A walk-through of nanobody mutations against a Tox-REase-5 domain protein

A tyrosine stands out in the patch of target described here. It sits on a β-strand, and it offers a binder an aromatic ring, a hydroxyl group and the polar backbone of the strand itself. The target is the Tox-REase-5 domain-containing protein from Neisseria weixii, and the binder is a nanobody, a single antibody domain that makes most of its contacts through three loops, CDR1, CDR2 and CDR3. All the structures and outcomes below were computed, not measured, so whether any of these designs really binds is unknown.

Target sequence: MSVADSSRDSIVPALVYNNPDSNGNHFVKFDGYEILPDGTVQLIDSKTQLPLWSETTQRSTALNLERVANAVKQNPNFKVMYEFPDETSRNDAFEFIRDSGFAKQIQTRVRE
Starting nanobody sequence: EVQLVESGGGLVQAGGSLRLSCVASGINSSMFAMAWYRQPPGNERDWVATIVGDETRYADSVKGRFTVSRDNAKNTLYLQMNSLEPEDTATYYCWDMIRNIWGQGTLVTVSS

Folding the sequences together gives this model.
Amino acid sequence: MSVADSSRDSIVPALVYNNPDSNGNHFVKFDGYEILPDGTVQLIDSKTQLPLWSETTQRSTALNLERVANAVKQNPNFKVMYEFPDETSRNDAFEFIRDSGFAKQIQTRVRE
Amino acid sequence: EVQLVESGGGLVQAGGSLRLSCVASGINSSMFAMAWYRQPPGNERDWVATIVGDETRYADSVKGRFTVSRDNAKNTLYLQMNSLEPEDTATYYCWDMIRNIWGQGTLVTVSS
């Protein structure tokens, strides 16, 4: 389920999901949204790069991706797009997302 | 528990206009992410229009003729249909994308 709050500055959409490791509602926030040509809604998060420089950051990043993927699975009416400033950062992220098993839930593109 | 009830359908001559309404009852909601779909006789459900916050998008077949709007004070989603064509004949449904609930539909018949 998406939770959005309208304001003068922007709408900050979020996906609500259940985390089996803890009680209560959990949220993944996004920078924005767009309506795709087929009428579906895509949530957008704008990133510089995924933190992948050490084994510890890679594990932490994979846990964060798992949370986002779970939120997407529980909110199938919405799609998620990660945006990156260049093809290098996008491709590094894509490979890690794919290798972590979340390519179906989290798409990537270069920010225009 | 939220229910969506469409109304405003009926028989209209080609070139005419209709305004459909979709009223949300039950828990007060903003109707933040909503869509109109239609099902022509003997066919699958086709996307018509989506509204998220203040942003709208339309299927190419209805662009320029149909307008989606929302009145949050009345918990009502509207579809203004102008310049109707026989191909617009269908049962029209509203969809609350956040709650994933559909209305029961309202039949629009456009005669030539």

Residues are numbered sequentially along each chain as shown, not by an antibody numbering scheme. The tyrosine is the target's Y33. Its strand neighbors in the site are E34, I35, L36, G39 and V41, a largely hydrophobic stretch. Loops surround them, contributing M1, S2, V3, D5 and P13 from the start of the chain, P37 and D38 between the strands, and N75, N77 and F78 further along.

In the starting model, the nanobody's CDR2 lay along the strands, with T50, V52, E55 and R57 all touching I35. CDR3 covered the loops: W95 and N100 touched N77, M97 sat against V41 and F78, and I98 met M1 and S2. F32 in CDR1 and W47 in the framework completed the interface. Each candidate below was compared with the parent sequence, meaning the best design up to that point.

1. The first candidate carried T50I, in CDR2. In the parent sequence, the T50 side chain touched the target's I35 and hydrogen-bonded to the backbone of G39. The mutation kept a branched side chain but replaced a polar one with a purely hydrophobic one. The candidate was far inferior by the score, and the parent sequence stayed as it was. The model no longer placed the nanobody with confidence, so there were no new contacts to read. A likely reason is that isoleucine has no hydroxyl with which to replace the bond to G39.

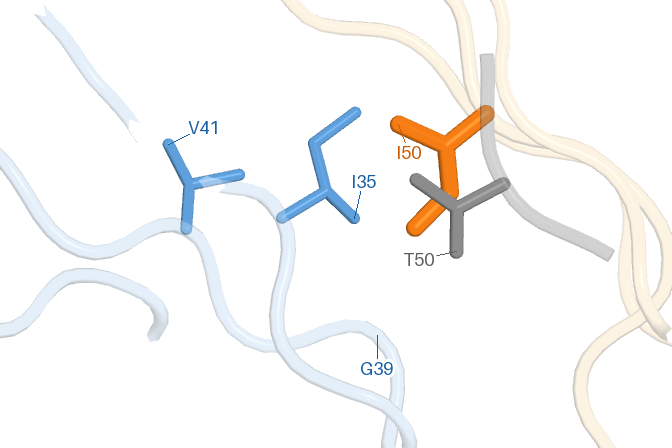
Close-up of T50I near the target's I35, G39 and V41, with the old side chain in gray, the new one in orange and the target's residues in blue. In every panel, a dashed line is a polar contact in that particular model; the text counts only contacts that most of the models share.

2. The same position was changed again, this time with T50F, which put a large aromatic ring where the small threonine had met I35 and the G39 backbone. Predicted binding was much weaker, and the mutation was not kept. Once more the modelled placement was too uncertain to interpret. Phenylalanine is both bulkier than threonine and unable to hydrogen-bond through its side chain, and either property could have contributed.

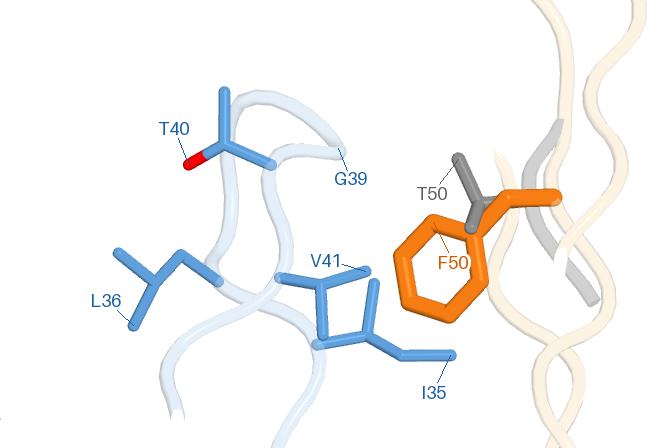
Close-up of T50F, laid onto the earlier design's pose, with the target's I35, L36, G39, T40 and V41.

3. Attention moved to CDR3 with I98L. I98 touched M1 and S2, near the start of the target chain, and leucine is a hydrophobic residue of the same size. The candidate scored about level with the parent sequence, which was therefore retained. L98 kept its contacts with M1 and S2 and also reached F78. That extra hydrophobic contact brought no clear predicted gain, perhaps because the two side chains are so alike.

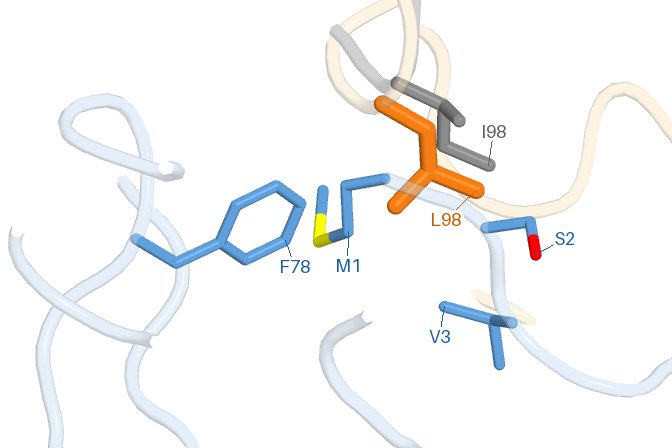
Close-up of I98L with the target's M1, S2, V3 and F78.

4. The next candidate combined R57P with I98L. R57, at the far end of CDR2, touched I35, L36 and P37 and hydrogen-bonded through its side chain to the backbone of I35. I98 again met M1 and S2. Together the mutations underperformed in silico by a wide margin, and neither was carried forward. No reliable placement remained. Because I98L alone had made little difference in this same parent sequence, suspicion falls on R57P: proline has neither arginine's charge nor its long polar side chain.

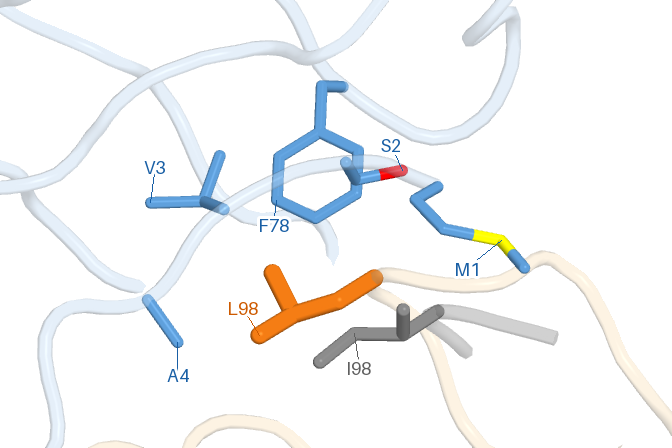
Close-up of I98L, from the candidate that also carried R57P, with the target's M1, S2, V3, A4 and F78.

5. M97A trimmed a long hydrophobic side chain in the middle of CDR3 down to a single methyl group. M97 had rested against V41 and F78, while its backbone hydrogen-bonded to N77. Predicted affinity was far lower, and the parent sequence stood. The nanobody could not be confidently positioned, so the loss cannot be traced contact by contact. Alanine may simply be too small to cover the hydrophobic surface of V41 and F78.

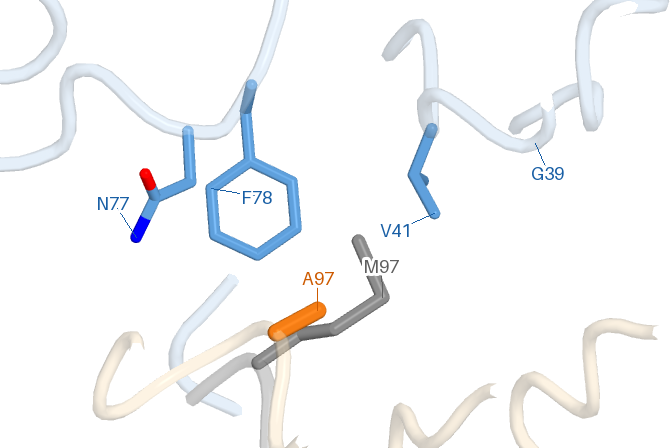
Close-up of M97A with the target's G39, V41, N77 and F78.

6. M97 was then replaced by isoleucine, M97I, exchanging one sizeable hydrophobic side chain for another at the same spot beside V41, F78 and N77. This candidate was predicted to bind more tightly, and I97 became part of the parent sequence. I97 showed the same contacts as M97 had, with V41 and F78 against its side chain and N77 bonded to its backbone. The contacts therefore do not explain the improvement. They show only that isoleucine, unlike alanine, was large enough to preserve them.

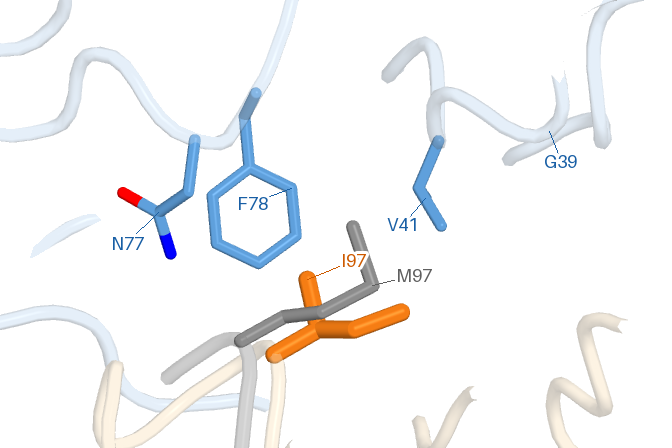
Close-up of M97I with the target's G39, V41, N77 and F78.

7. V52A shortened a side chain in CDR2. V52 touched Y33, I35 and V41, at the center of the strand surface. The smaller residue outperformed the parent sequence in silico, and A52 was carried forward. A52 still met I35 and V41 but no longer Y33. Elsewhere, F32 now reached P13, A33 reached F78 and T50 touched G39, while I97 lost V41. One inference is that the smaller side chain let the nanobody settle slightly differently, with gains around it that outweighed the lost contacts.

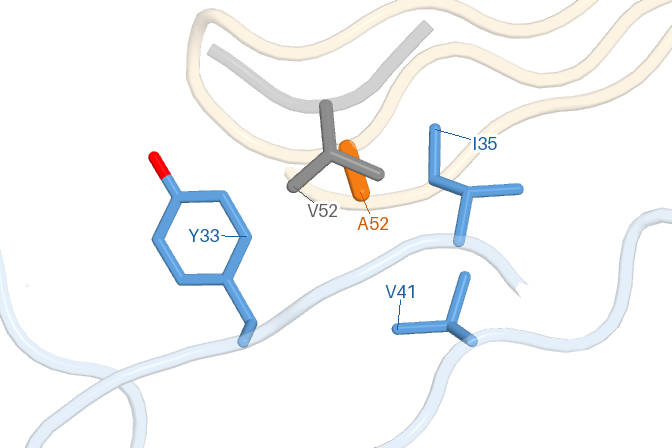
Close-up of V52A with the target's Y33, I35 and V41.

8. In CDR1, A33V enlarged the small residue that now touched F78. By the score the candidate was roughly equal to the parent sequence, so the mutation was not adopted. V33 touched V41 as well as F78, and A52 regained Y33, partly through a backbone hydrogen bond. Against that, F32 lost P13, A52 lost V41, and the backbone bond from D54 to Y33 disappeared. The added hydrophobic bulk seems to have traded some contacts for others.

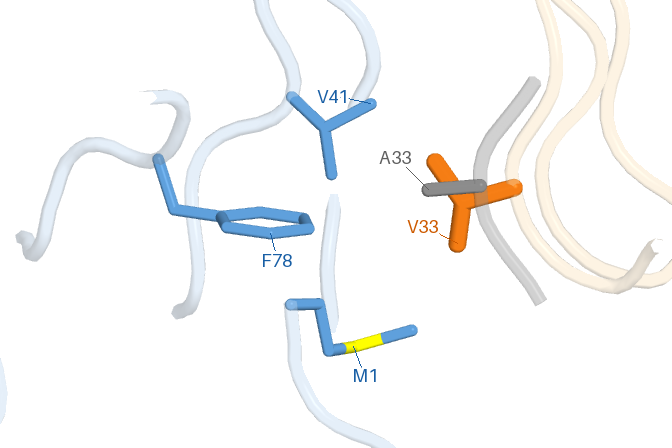
Close-up of A33V with the target's M1, V41 and F78.

9. This candidate paired T50I with D54R, both in CDR2. T50 touched I35 and G39 and hydrogen-bonded to the G39 backbone. D54 made a backbone hydrogen bond to Y33, and the mutation turned its negative charge into a positive one. The pair was predicted to bind far more weakly, and the parent sequence was unchanged. There was no trustworthy placement to examine. T50I had already done badly by itself, so it may account for the result, which leaves the effect of D54R unknown.

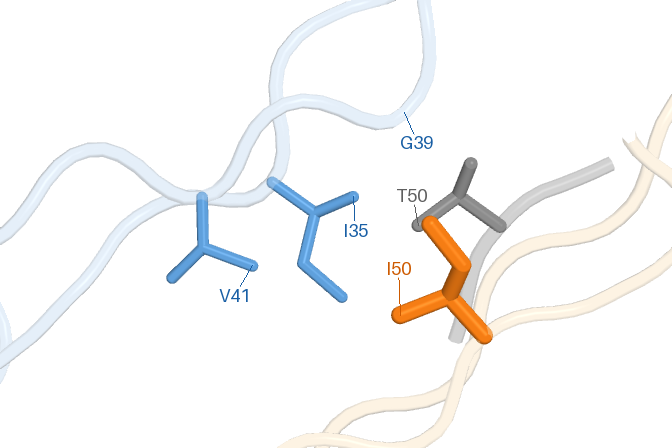
Close-up of T50I, from the candidate that also carried D54R, with the target's I35, G39 and V41.

10. Here E55Q in CDR2 came with I98S in CDR3. E55 touched Y33 and I35; I98 touched M1, S2 and F78. The first mutation removed a negative charge, and the second exchanged a hydrophobic side chain for a small polar one. Predicted binding was stronger, and both mutations entered the parent sequence. The Q55 side chain hydrogen-bonded to the backbone of Y33 and touched that residue, though no longer I35. S98 met S2, V3 and F78. S30 also gained D5, and A52 gained Y33. The new polar bond from Q55 may have helped, but the two mutations were not tested apart, so neither can be given the credit.

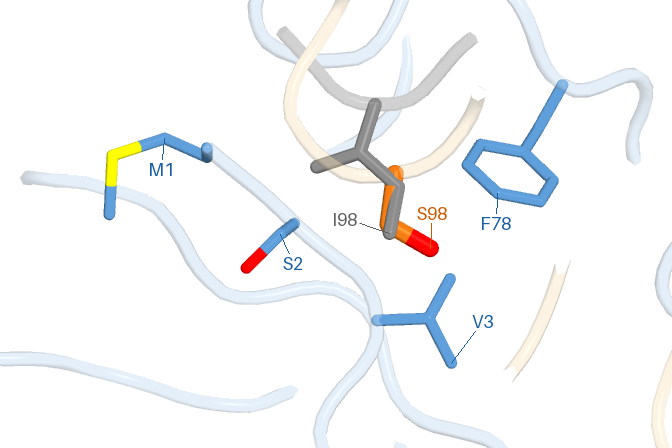
Close-up of I98S, from the candidate that also carried E55Q, with the target's M1, S2, V3 and F78.

11. A52P and I97F were introduced together. A52 lay against Y33, I35 and V41. I97 touched N77 and F78 and kept its backbone hydrogen bond to N77. The combination was far inferior by the score, and the parent sequence was retained. The predicted placement was lost. Both new residues are larger than the ones they replaced, so crowding is a reasonable guess, but nothing here shows which mutation did the damage.

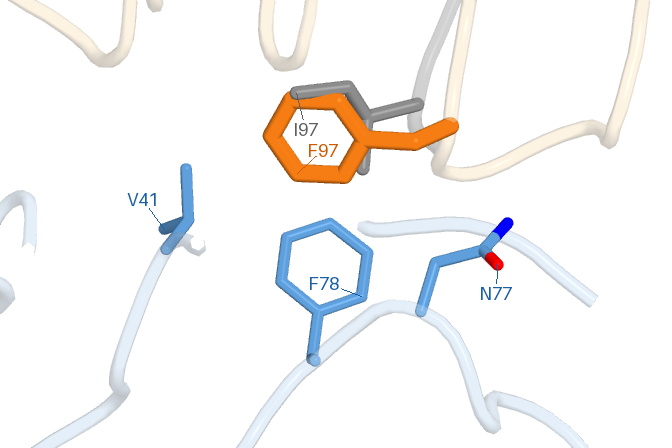
Close-up of I97F, laid onto the earlier design's pose, from the candidate that also carried A52P, with the target's V41, N77 and F78.

12. T50I returned alone, now in the improved parent sequence, where T50 still touched I35 and G39 and bonded to the G39 backbone. Predicted affinity again fell sharply, and threonine stayed. This time the placement could be read. I50 kept its contacts with I35 and G39, but the hydrogen bond was gone. F32 gained I11 and L43, and R57 gained a bond to the backbone of L36, while S30 lost D5 and A52 lost Y33. With the hydrophobic contacts intact, the missing polar bond is the most direct explanation for the drop.

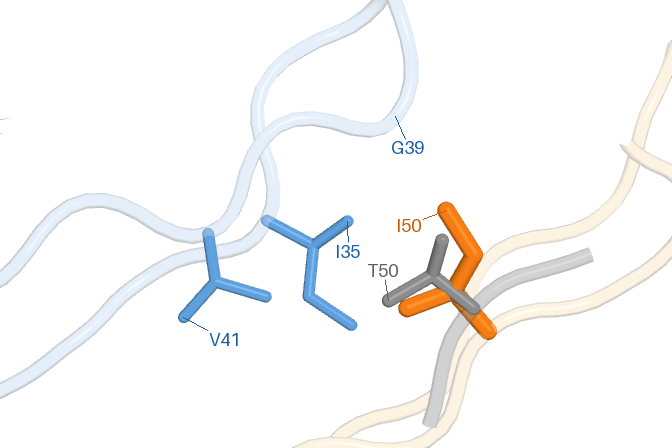
Close-up of T50I with the target's I35, G39 and V41.

13. G53A and R57F came next, both in CDR2. G53 made only marginal contact with Y33. R57 still spanned I35, L36 and P37 and hydrogen-bonded to the I35 backbone. The candidate greatly underperformed in silico, and neither mutation was kept. No dependable interface was predicted. Phenylalanine offers a hydrophobic ring but cannot replace arginine's polar bond, which may matter here, although G53A was never tested separately.

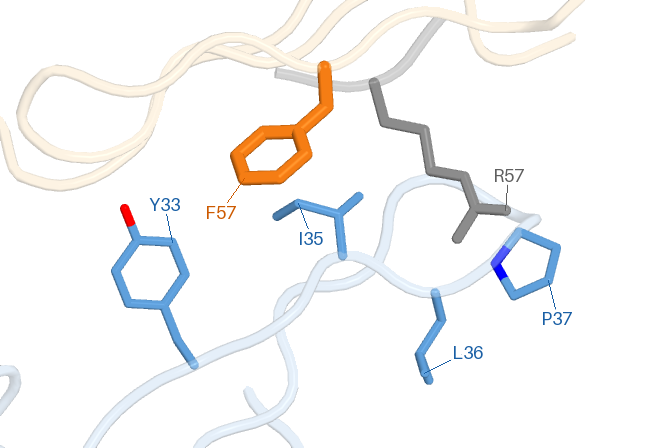
Close-up of R57F, from the candidate that also carried G53A, with the target's Y33, I35, L36 and P37.

14. Q55K replaced a neutral polar side chain with a positively charged one, at the position that touched Y33 and bonded to its backbone. The score barely separated this candidate from the parent sequence, and Q55 remained. K55 preserved both the contact and the hydrogen bond. F32 gained I11, and S30 lost D5. Either polar side chain seems able to serve here, and the added charge gave no evident benefit.

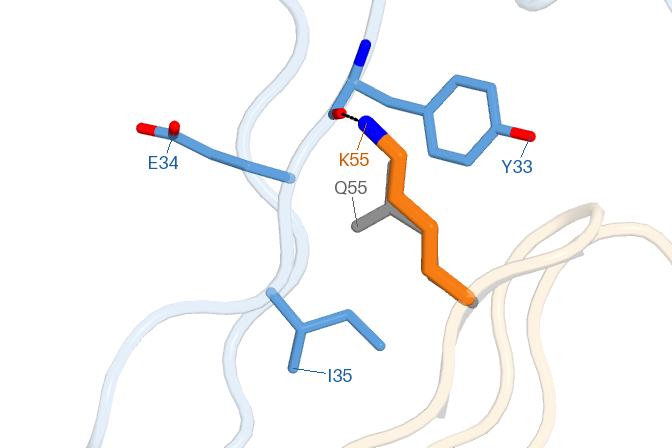
Close-up of Q55K with the target's Y33, E34 and I35.

15. T56W put a large aromatic residue in place of a small polar one in CDR2. T56 came only just within reach of I35. The outcome was about even, and the parent sequence was left alone. W56 was no better engaged, still only grazing I35. The likely lesson is that size adds little where a side chain does not face the target closely.

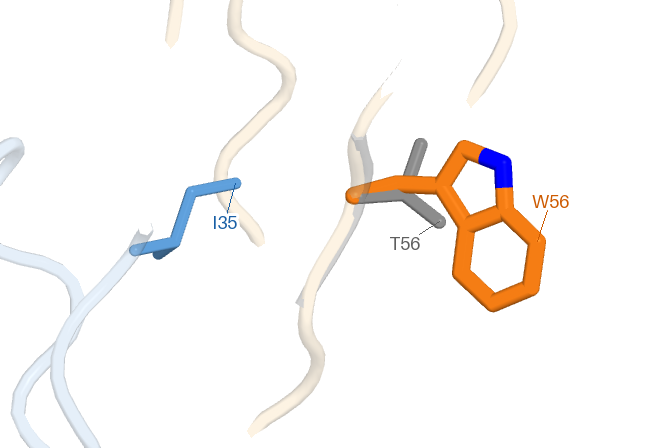
Close-up of T56W with the target's I35.

16. The last candidate joined S30T in CDR1 with T50A in CDR2. S30 touched and hydrogen-bonded to D5. T50 held I35, G39 and the G39 backbone bond. Predicted binding was weaker, a plain loss though not among the largest, and the parent sequence stood. T30 hardly met D5, and A50 kept I35 but lost G39 altogether, while F32 gained I11. Polar bonds vanished at both positions, so the decline cannot be assigned to one of them.

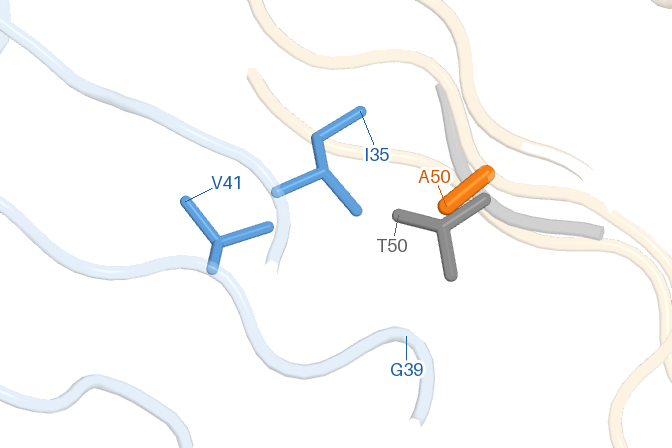
Close-up of T50A, from the candidate that also carried S30T, with the target's I35, G39 and V41.

The overall best design was therefore the parent sequence left by candidate 10, carrying V52A, E55Q, M97I and I98S. By the score it was far superior to the starting nanobody, and its interface was predicted with confidence.

Final nanobody sequence: EVQLVESGGGLVQAGGSLRLSCVASGINSSMFAMAWYRQPPGNERDWVATIAGDQTRYADSVKGRFTVSRDNAKNTLYLQMNSLEPEDTATYYCWDISRNIWGQGTLVTVSS

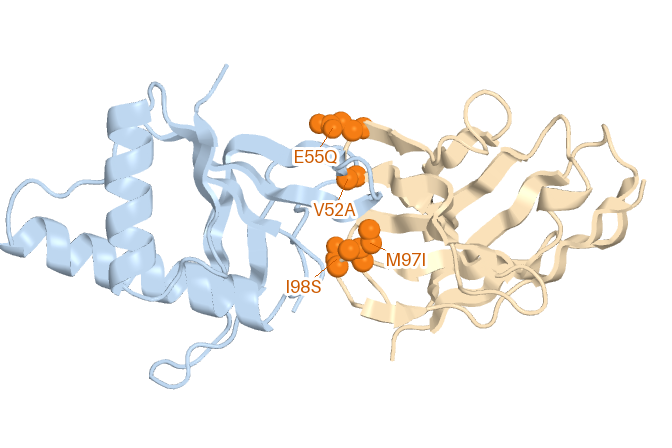
The whole final complex, with the target in pale blue, the binder in pale orange and the side chains that differ from the start as orange spheres.

What did this target want from a binder? The predictions favored a CDR2 that met the strands with small and polar side chains. At position 50 they favored threonine, small and able to hydrogen-bond to the G39 backbone. Isoleucine and phenylalanine fared far worse there, and alanine appeared only in a losing pair. At 52, alanine was preferred to valine, while proline failed in company with I97F. At 57, arginine's reach and its bond to the I35 backbone looked important, since the candidates with proline or phenylalanine there both failed, though each carried a second mutation. At 55, glutamine and lysine were about equal, both bonding to the backbone of Y33. Glutamine's advantage over glutamate remains uncertain because it arrived with I98S.

In CDR3, the predictions favored a mid-sized hydrophobic residue at 97, beside F78 and N77. Isoleucine surpassed methionine, alanine was far too little, and phenylalanine failed only alongside A52P. Position 98 was more forgiving: isoleucine and leucine were equivalent, and serine belonged to a winning pair. Positions 33 and 56 also tolerated a larger side chain without clear gain.

Other contacts in the final model were never tested on their own. They include S30 with D5, D54 with Y33, W47 with D38 and G39, and W95 and N100 with N77. Keeping them is a cautious choice, not a demonstrated need. Above all, the predictions advise against giving up the polar bond at position 50 for hydrophobic bulk, and against shrinking the side chain at 97.